# Nanobody variants against an Actinomycetota monooxygenase

Target, a monooxygenase from Actinomycetota: MKLLQVNYGRALAKDDDEQAARLMQSAIKIAGVRGLLWKIWIYDDEERMAGGIYLFDSEENARNWGDEVLEKSLKLHPGISDITKRYSDIDGDLTRITRGPVAAAPE

Starting nanobody, numbered sequentially along the chain: EVQLVESGGGLVQPGGSLTLSCAASGFTFSKLLMAWYRQAPGKKRELVAWIFADGRPGYMKSVKGRFTISRDNAKNSVYLQMNSLRAEDTAVYYCAAVGYGEGDLYWGQGTLVTVSS

Backbone model:
Amino acid sequence: MKLLQVNYGRALAKDDDEQAARLMQSAIKIAGVRGLLWKIWIYDDEERMAGGIYLFDSEENARNWGDEVLEKSLKLHPGISDITKRYSDIDGDLTRITRGPVAAAPE
Amino acid sequence: EVQLVESGGGLVQPGGSLTLSCAASGFTFSKLLMAWYRQAPGKKRELVAWIFADGRPGYMKSVKGRFTISRDNAKNSVYLQMNSLRAEDTAVYYCAAVGYGEGDLYWGQGTLVTVSS
């Protein structure tokens, strides 16, 4: 498994109508991304920041999304700046102890 | 094999109503987000409405208040009730299902809706 953390500046507020429409379309499309297990969408309108936390089944699938698609797509939108990405491994056992959503359902 | 089959398209007058249906097979329908898209001549395919697995609907601003999306998990079907139709609603309407982690959406073949006076 590979975790992708993305943060960027976002000048438009969450409730901007045109941005909200674009984000909904993106969310539906992203749900089908190869190898994506889940995404947590995050934002802070006070700091004009947004981003996401993605869990992928592999580094290859994480990088196919993060390096080839995500940044290019973000740069086309108005008010997006300072994109940062970080790829991390997940400690499976420690995460399961704290019930992080990276394991199969308990029996 | 996943299949989505739309039906119910046709010619209607402005202000009229029409109900679209989408029958799904080959996957666990009750766990999927379903959506309707449309494509007008010379335009890109656009999202119209969506419905979560638990039945919560959502709508794009252009159709909110006029269209109602619903689902029947026992019949593996999703519906779009279209009221107060306008000429700009003329398009081919596509049913879509989210293929979680599978690389793409699943699409039907489309059904044509023509709104003409």
């Amino acid at each position: 498994m590979k975790l992708l953390q993305v943060n960027y500046g976002r000048a438009l507020a969450k409730d901007d109508d045109e941005q909200a429409a674009r984000l909904m379309q993106s969310a539906i499309k992203i749900a089908g991304v190869r190898g994506l297990l889940w995404k947590i969408w995050i934002y802070d309108d006070e700091e004009r920041m947004a981003g996401g936390i993605y869990l992928f089944d592999s580094e290859e699938n994480a990088r196919n999304w993060g390096d080839e698609v995500l940044e290019k797509s973000l740069k086309l939108h108005p008010g997006i700046s300072d994109i940062t990405k970080r790829y991390s491994d997940i400690d499976g056992d420690l995460t399961r102890i704290t019930r992080g959503p990276v394991a199969a359902a308990p029996e | 094999e996943v299949q989505l089959v739309e039906s119910g398209g046709g010619l209607v007058q402005p202000g009229g109503s029409l109900t679209l249906s989408c029958a799904a097979s080959g996957f666990t329908f009750s766990k999927l987000l379903m959506a309707w898209y449309r494509q007008a001549p010379g335009k890109k395919r656009e999202l119209v409405a969506w419905i979560f697995a638990d039945g919560r609907p959502g709508y794009m601003k252009s159709v909110k208040g006029r269209f109602t999306i619903s689902r029947d998990n026992a019949k593996n079907s999703v519906y779009l009730q279209m009221n107060s139709l306008r000429a700009e609603d003329t398009a081919v309407y596509y049913c879509a299902a989210v293929g979680y982690g599978e690389g793409d959406l699943y699409w039907g073949q489309g059904t044509l809706v023509t709104v003409s006076s």

All structures and effects on binding described here were computed, so they are plausible estimates and not measurements.

Mutant 1. D104→E and L105→Y altered the binder's CDR3, where D104 made a backbone hydrogen bond with target G32 and L105 rested on target I28. The binder bearing both was predicted to engage the target less tightly than the starting design, which remained the working design. No reliable pose emerged, and neither substitution could be blamed alone.

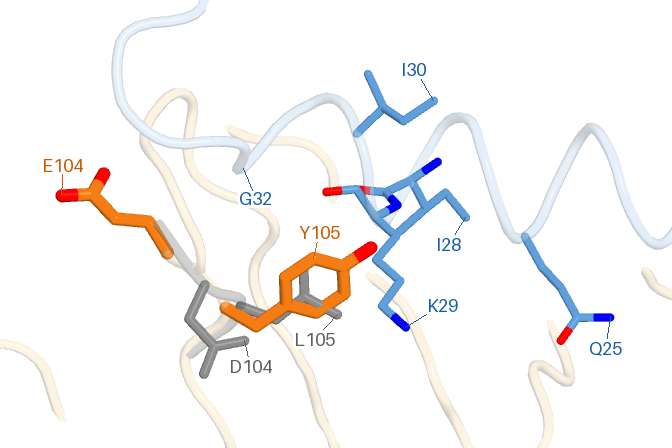
D104→E and L105→Y laid onto the earlier pose near target Q25, I28, K29, I30 and G32, with old side chains gray, new ones orange and target residues blue. Dashes in these pictures mark polar contacts in a single prediction; the discussion ignores those that don't recur across predictions.

Mutant 2. L105→I changed only the leucine against target I28. Of the two, the working design and this mutant, the better predicted binder was the working design. The mutant could not be placed with confidence; branching closer to the backbone may have suited this position poorly.

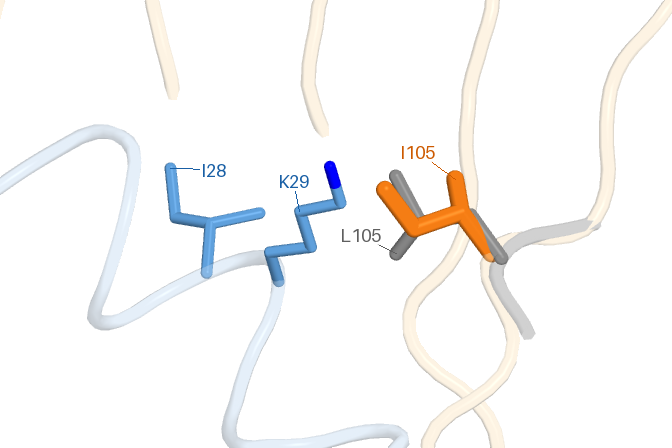
L105→I laid onto the earlier pose, beside target I28 and K29.

Mutant 3. Y100→W and G101→R replaced a CDR3 tyrosine lying against target A31 and a glycine hydrogen-bonded to the backbone of target A31 and G35. The computed verdict was reduced binding. The pose was uncertain, though either larger side chain might have crowded this close approach.

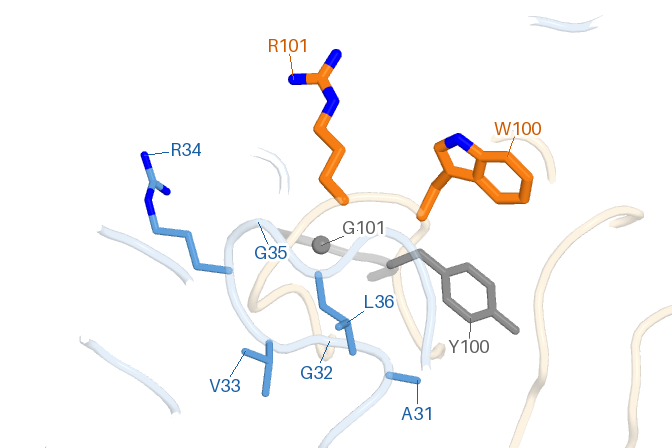
Y100→W and G101→R laid onto the earlier pose, along target A31 to L36.

Mutant 4. G99→Q added a side chain to a CDR3 residue that only grazed target A31 and G32. The binder bearing it was predicted to engage the target more tightly, and became the working design. Q99 merely brushed target G32, but binder framework residues L47 and M60 both gained contact with target M24. The benefit was probably indirect, through the way the nanobody was seated.

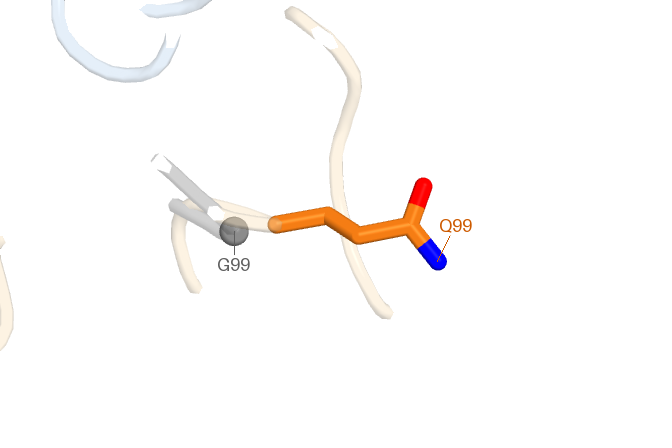
G99→Q, with the old binder laid onto the new pose.

Mutant 5. L105→Y replaced a leucine that now lay against target K29. Of the two designs, the better predicted binder was by far the mutant, which was carried forward. Y105 only skimmed target I28, so contacts did not explain the gain. The same substitution had been part of the losing mutant 1, suggesting that its effect depended on binder residue 99 or 104.

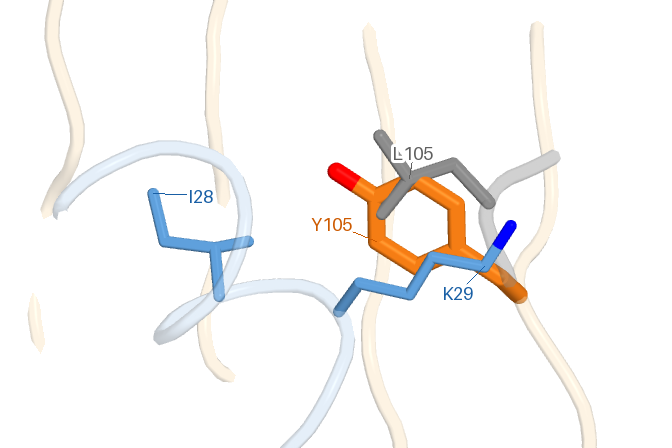
L105→Y beside target I28 and K29.

Mutant 6. G101→L changed the glycine bonded to the backbone of target A31 and G35. The modelled verdict was greatly reduced binding, and no dependable pose was found. As mutant 3 had hinted, there was probably little room for a side chain where the two backbones met.

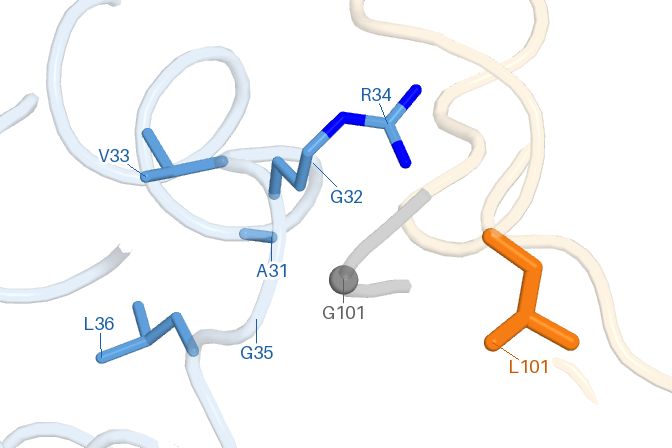
G101→L laid onto the earlier pose, along target A31 to L36.

Mutant 7. L32→A in CDR1 and R56→E in CDR2 changed two residues with no consistent target contact. The binder bearing them was expected to engage the target more tightly, and both joined the working design. Neither new residue made a consistent contact either, leaving the gain unexplained and the credit with the pair.

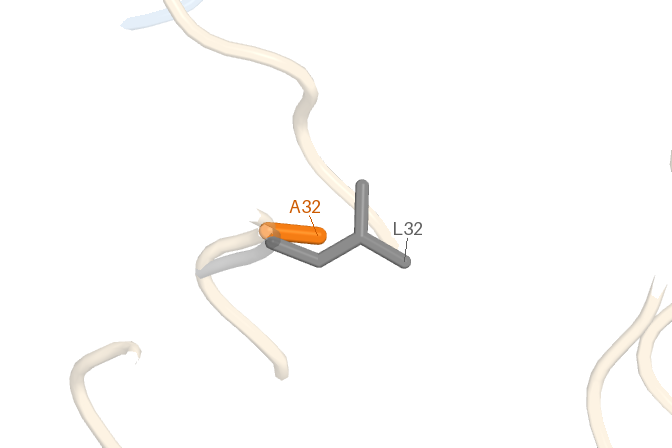
L32→A in the binder's CDR1.

Mutant 8. L33→M changed a CDR1 leucine touching target I28, and G103→Y changed a CDR3 glycine hydrogen-bonded to the backbone of target G32. Between this mutant and the working design, the prediction strongly favored the working design. The mutant had no trustworthy pose. Tyrosine may have distorted the loop, but its effect could not be separated from that of methionine.

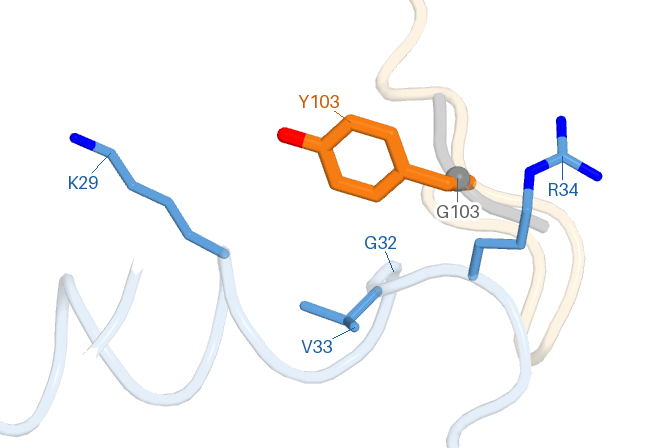
G103→Y near target K29, G32, V33 and R34.

Mutant 9. G103→Q changed that glycine alone, at its backbone bond with target G32. The predicted verdict was much weaker binding. Q103 nevertheless kept the bond, lay against target R34 and hydrogen-bonded to it, so the contacts did not account for the loss. Glycine allows backbone angles that strain other residues, and the loop may have needed that freedom.

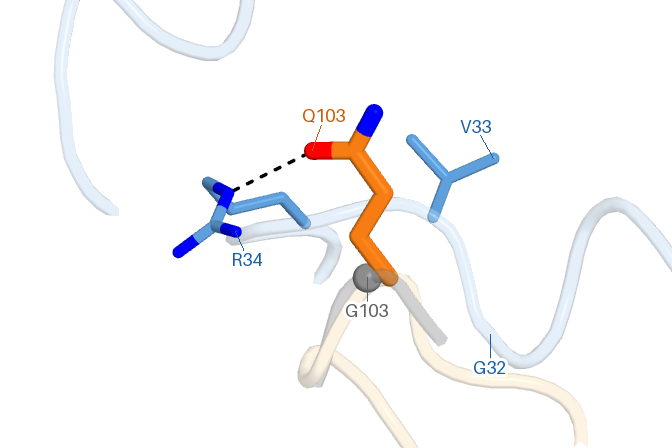
G103→Q beside target G32, V33 and R34.

Mutant 10. D104→E lengthened an acidic CDR3 residue that by now made only glancing contact with target G32 and R34. The binder bearing it was predicted to engage the target about as tightly as the working design, and D104 stayed. E104 made the same faint contacts, suggesting that length mattered little here. Binder E102 lost a backbone hydrogen bond with target G32 at no evident cost.

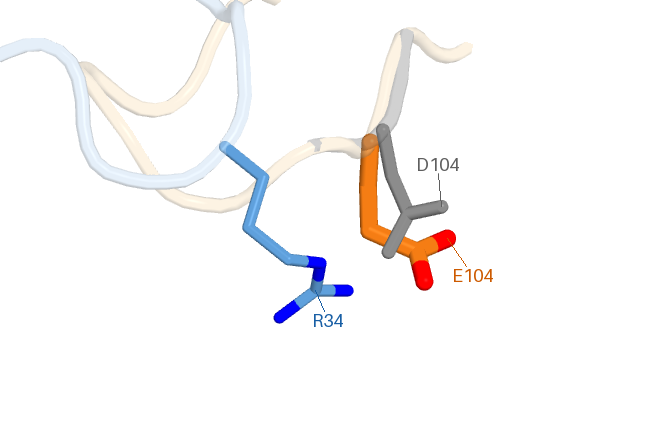
D104→E near target R34.

Mutant 11. G103→Y again replaced the glycine bonded to target G32, this time with binder L33 intact. Of the two designs, the working design was by far the better modelled binder. The pose was again unresolved, and tyrosine alone sufficed for a loss like that of mutant 8. Since glutamine had also fared badly, removal of glycine was the likely common cause.

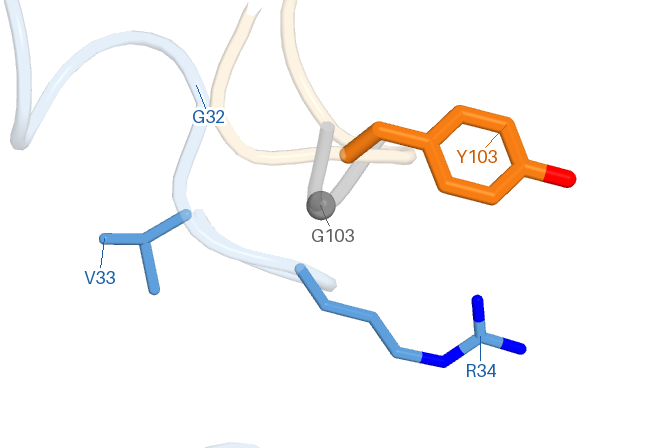
G103→Y beside target G32, V33 and R34.

Mutant 12. W50→V shrank the CDR2 tryptophan that covered target M24 and I28. The computed verdict was reduced binding. V50 reached only target I28, and binder E102 lost its backbone bond with target G32. A broad ring was probably better at spanning two hydrophobic side chains a helical turn apart.

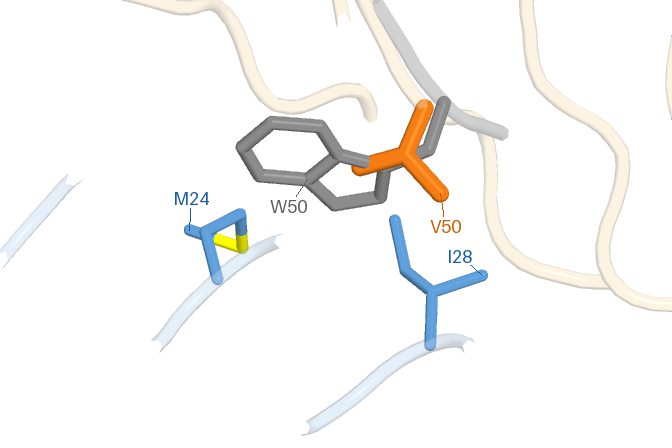
W50→V beside target M24 and I28.

Mutant 13. E102→V and Y105→L altered CDR3, where E102 made backbone hydrogen bonds to target G32 and R34, and Y105 now rested on target K29. The binder bearing both was predicted to hold the target less tightly than the working design. V102 kept only the bond to target R34, while L105 just grazed target I28. Undoing the substitution from mutant 5 plausibly contributed, although neither change was isolated here.

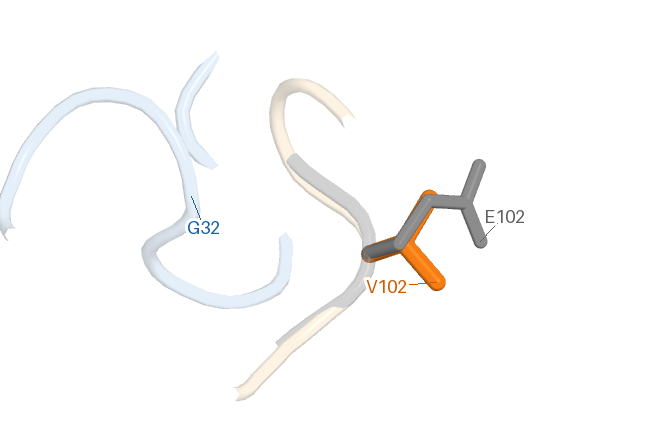
E102→V near target G32.

Mutant 14. W50→P and Y105→R replaced the tryptophan on target M24 and I28 and the tyrosine on target K29. Of the two designs, the better predicted binder was the working design. P50 touched only target I28, and R105 lay against target K29, bringing two positive charges together. Lost hydrophobic contact, repulsion or both could have been responsible.

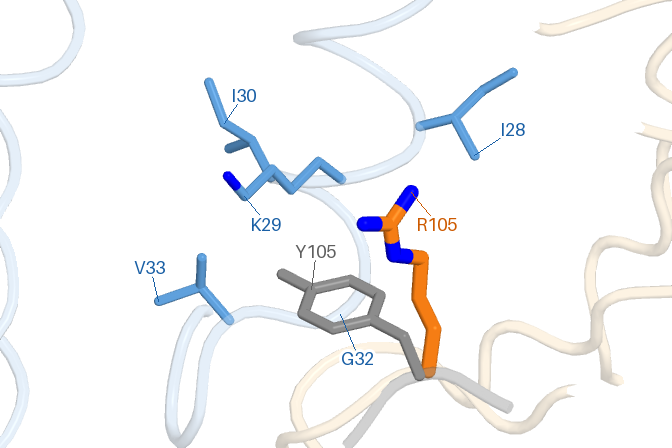
Y105→R near target I28, K29, I30, G32 and V33.

Mutant 15. K31→Y replaced a CDR1 lysine that had no lasting contact with the target. The modelled verdict was weaker binding. Y31 found no lasting contact either. Binder E102 lost its backbone bond with target G32, but that had been harmless in mutant 10, so the cause remained unclear.

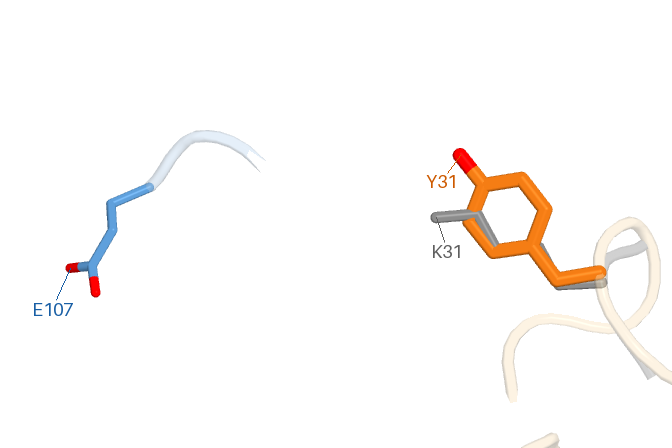
K31→Y with target E107.

Mutant 16. V98→F enlarged a CDR3 valine seated against target A31. The binder bearing it was predicted to engage the target far less tightly than the working design. F98 reached target I28 as well as A31, and the pose shifted. Binder L33 left target I28, and binder L47 lost both its packing and its backbone hydrogen bond with target Q25. L47 gained target A21, while binder M60 gained target D17 and A20. The ring seemed to have levered the nanobody out of a better fit.

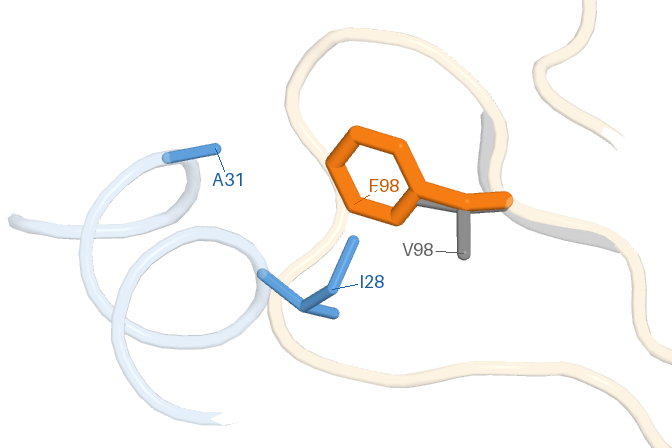
V98→F beside target I28 and A31, with the old binder laid onto the new pose.

Mutant 17. Y105→S removed the ring that lay against target K29. Of the two designs, neither was predicted to be the better binder, and Y105 stayed. S105 had no steady partner on the target, and binder E102 lost its backbone bond with target G32. The gain in mutant 5 may therefore have owed more to removing leucine than to adding a ring.

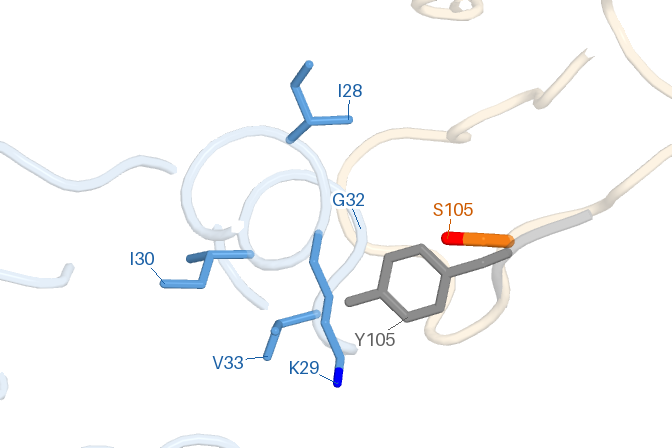
Y105→S near target I28, K29, I30, G32 and V33.

The best design overall was mutant 7, which carried L32→A, R56→E, G99→Q and L105→Y. It was predicted to bind far better than the starting design, with a confidently modelled interface.

Final sequence: EVQLVESGGGLVQPGGSLTLSCAASGFTFSKALMAWYRQAPGKKRELVAWIFADGEPGYMKSVKGRFTISRDNAKNSVYLQMNSLRAEDTAVYYCAAVQYGEGDYYWGQGTLVTVSS

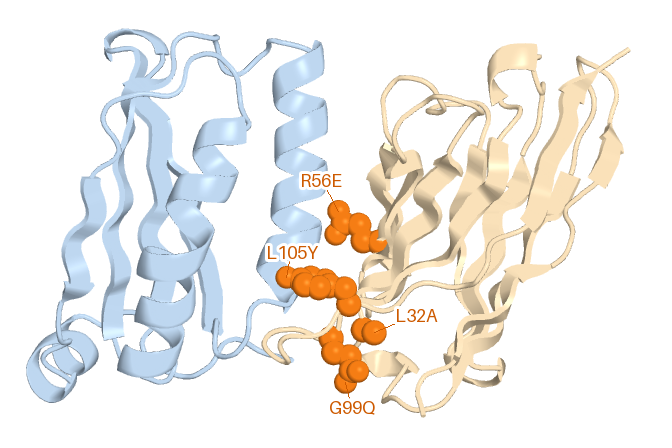
The final complex, with the target pale blue, the binder pale orange and the side chains that differ from the start as orange spheres.

The predictions favored a binder that covered the target's helical face with hydrophobic side chains. Binder L33, L47 and W50 gathered around target I28, while L47, W50 and M60 covered target M24. Binder V98 and Y100 met target A31, and binder K61, never varied, formed a salt bridge with target D17. A large aromatic residue was preferred at binder position 50, and compact valine over phenylalanine at 98.

Along target A31 to G35, the predictions favored backbone hydrogen bonds from binder residues 101 to 103, with glycine at both 101 and 103. They also favored binder Q99 and the A32 and E56 pair, despite little or no direct contact. At binder position 105, uncharged tyrosine or serine appeared more suitable than leucine or isoleucine. The changes to avoid were replacing either glycine, shrinking W50, adding bulk at 98 and, less certainly, placing a positive charge beside target K29.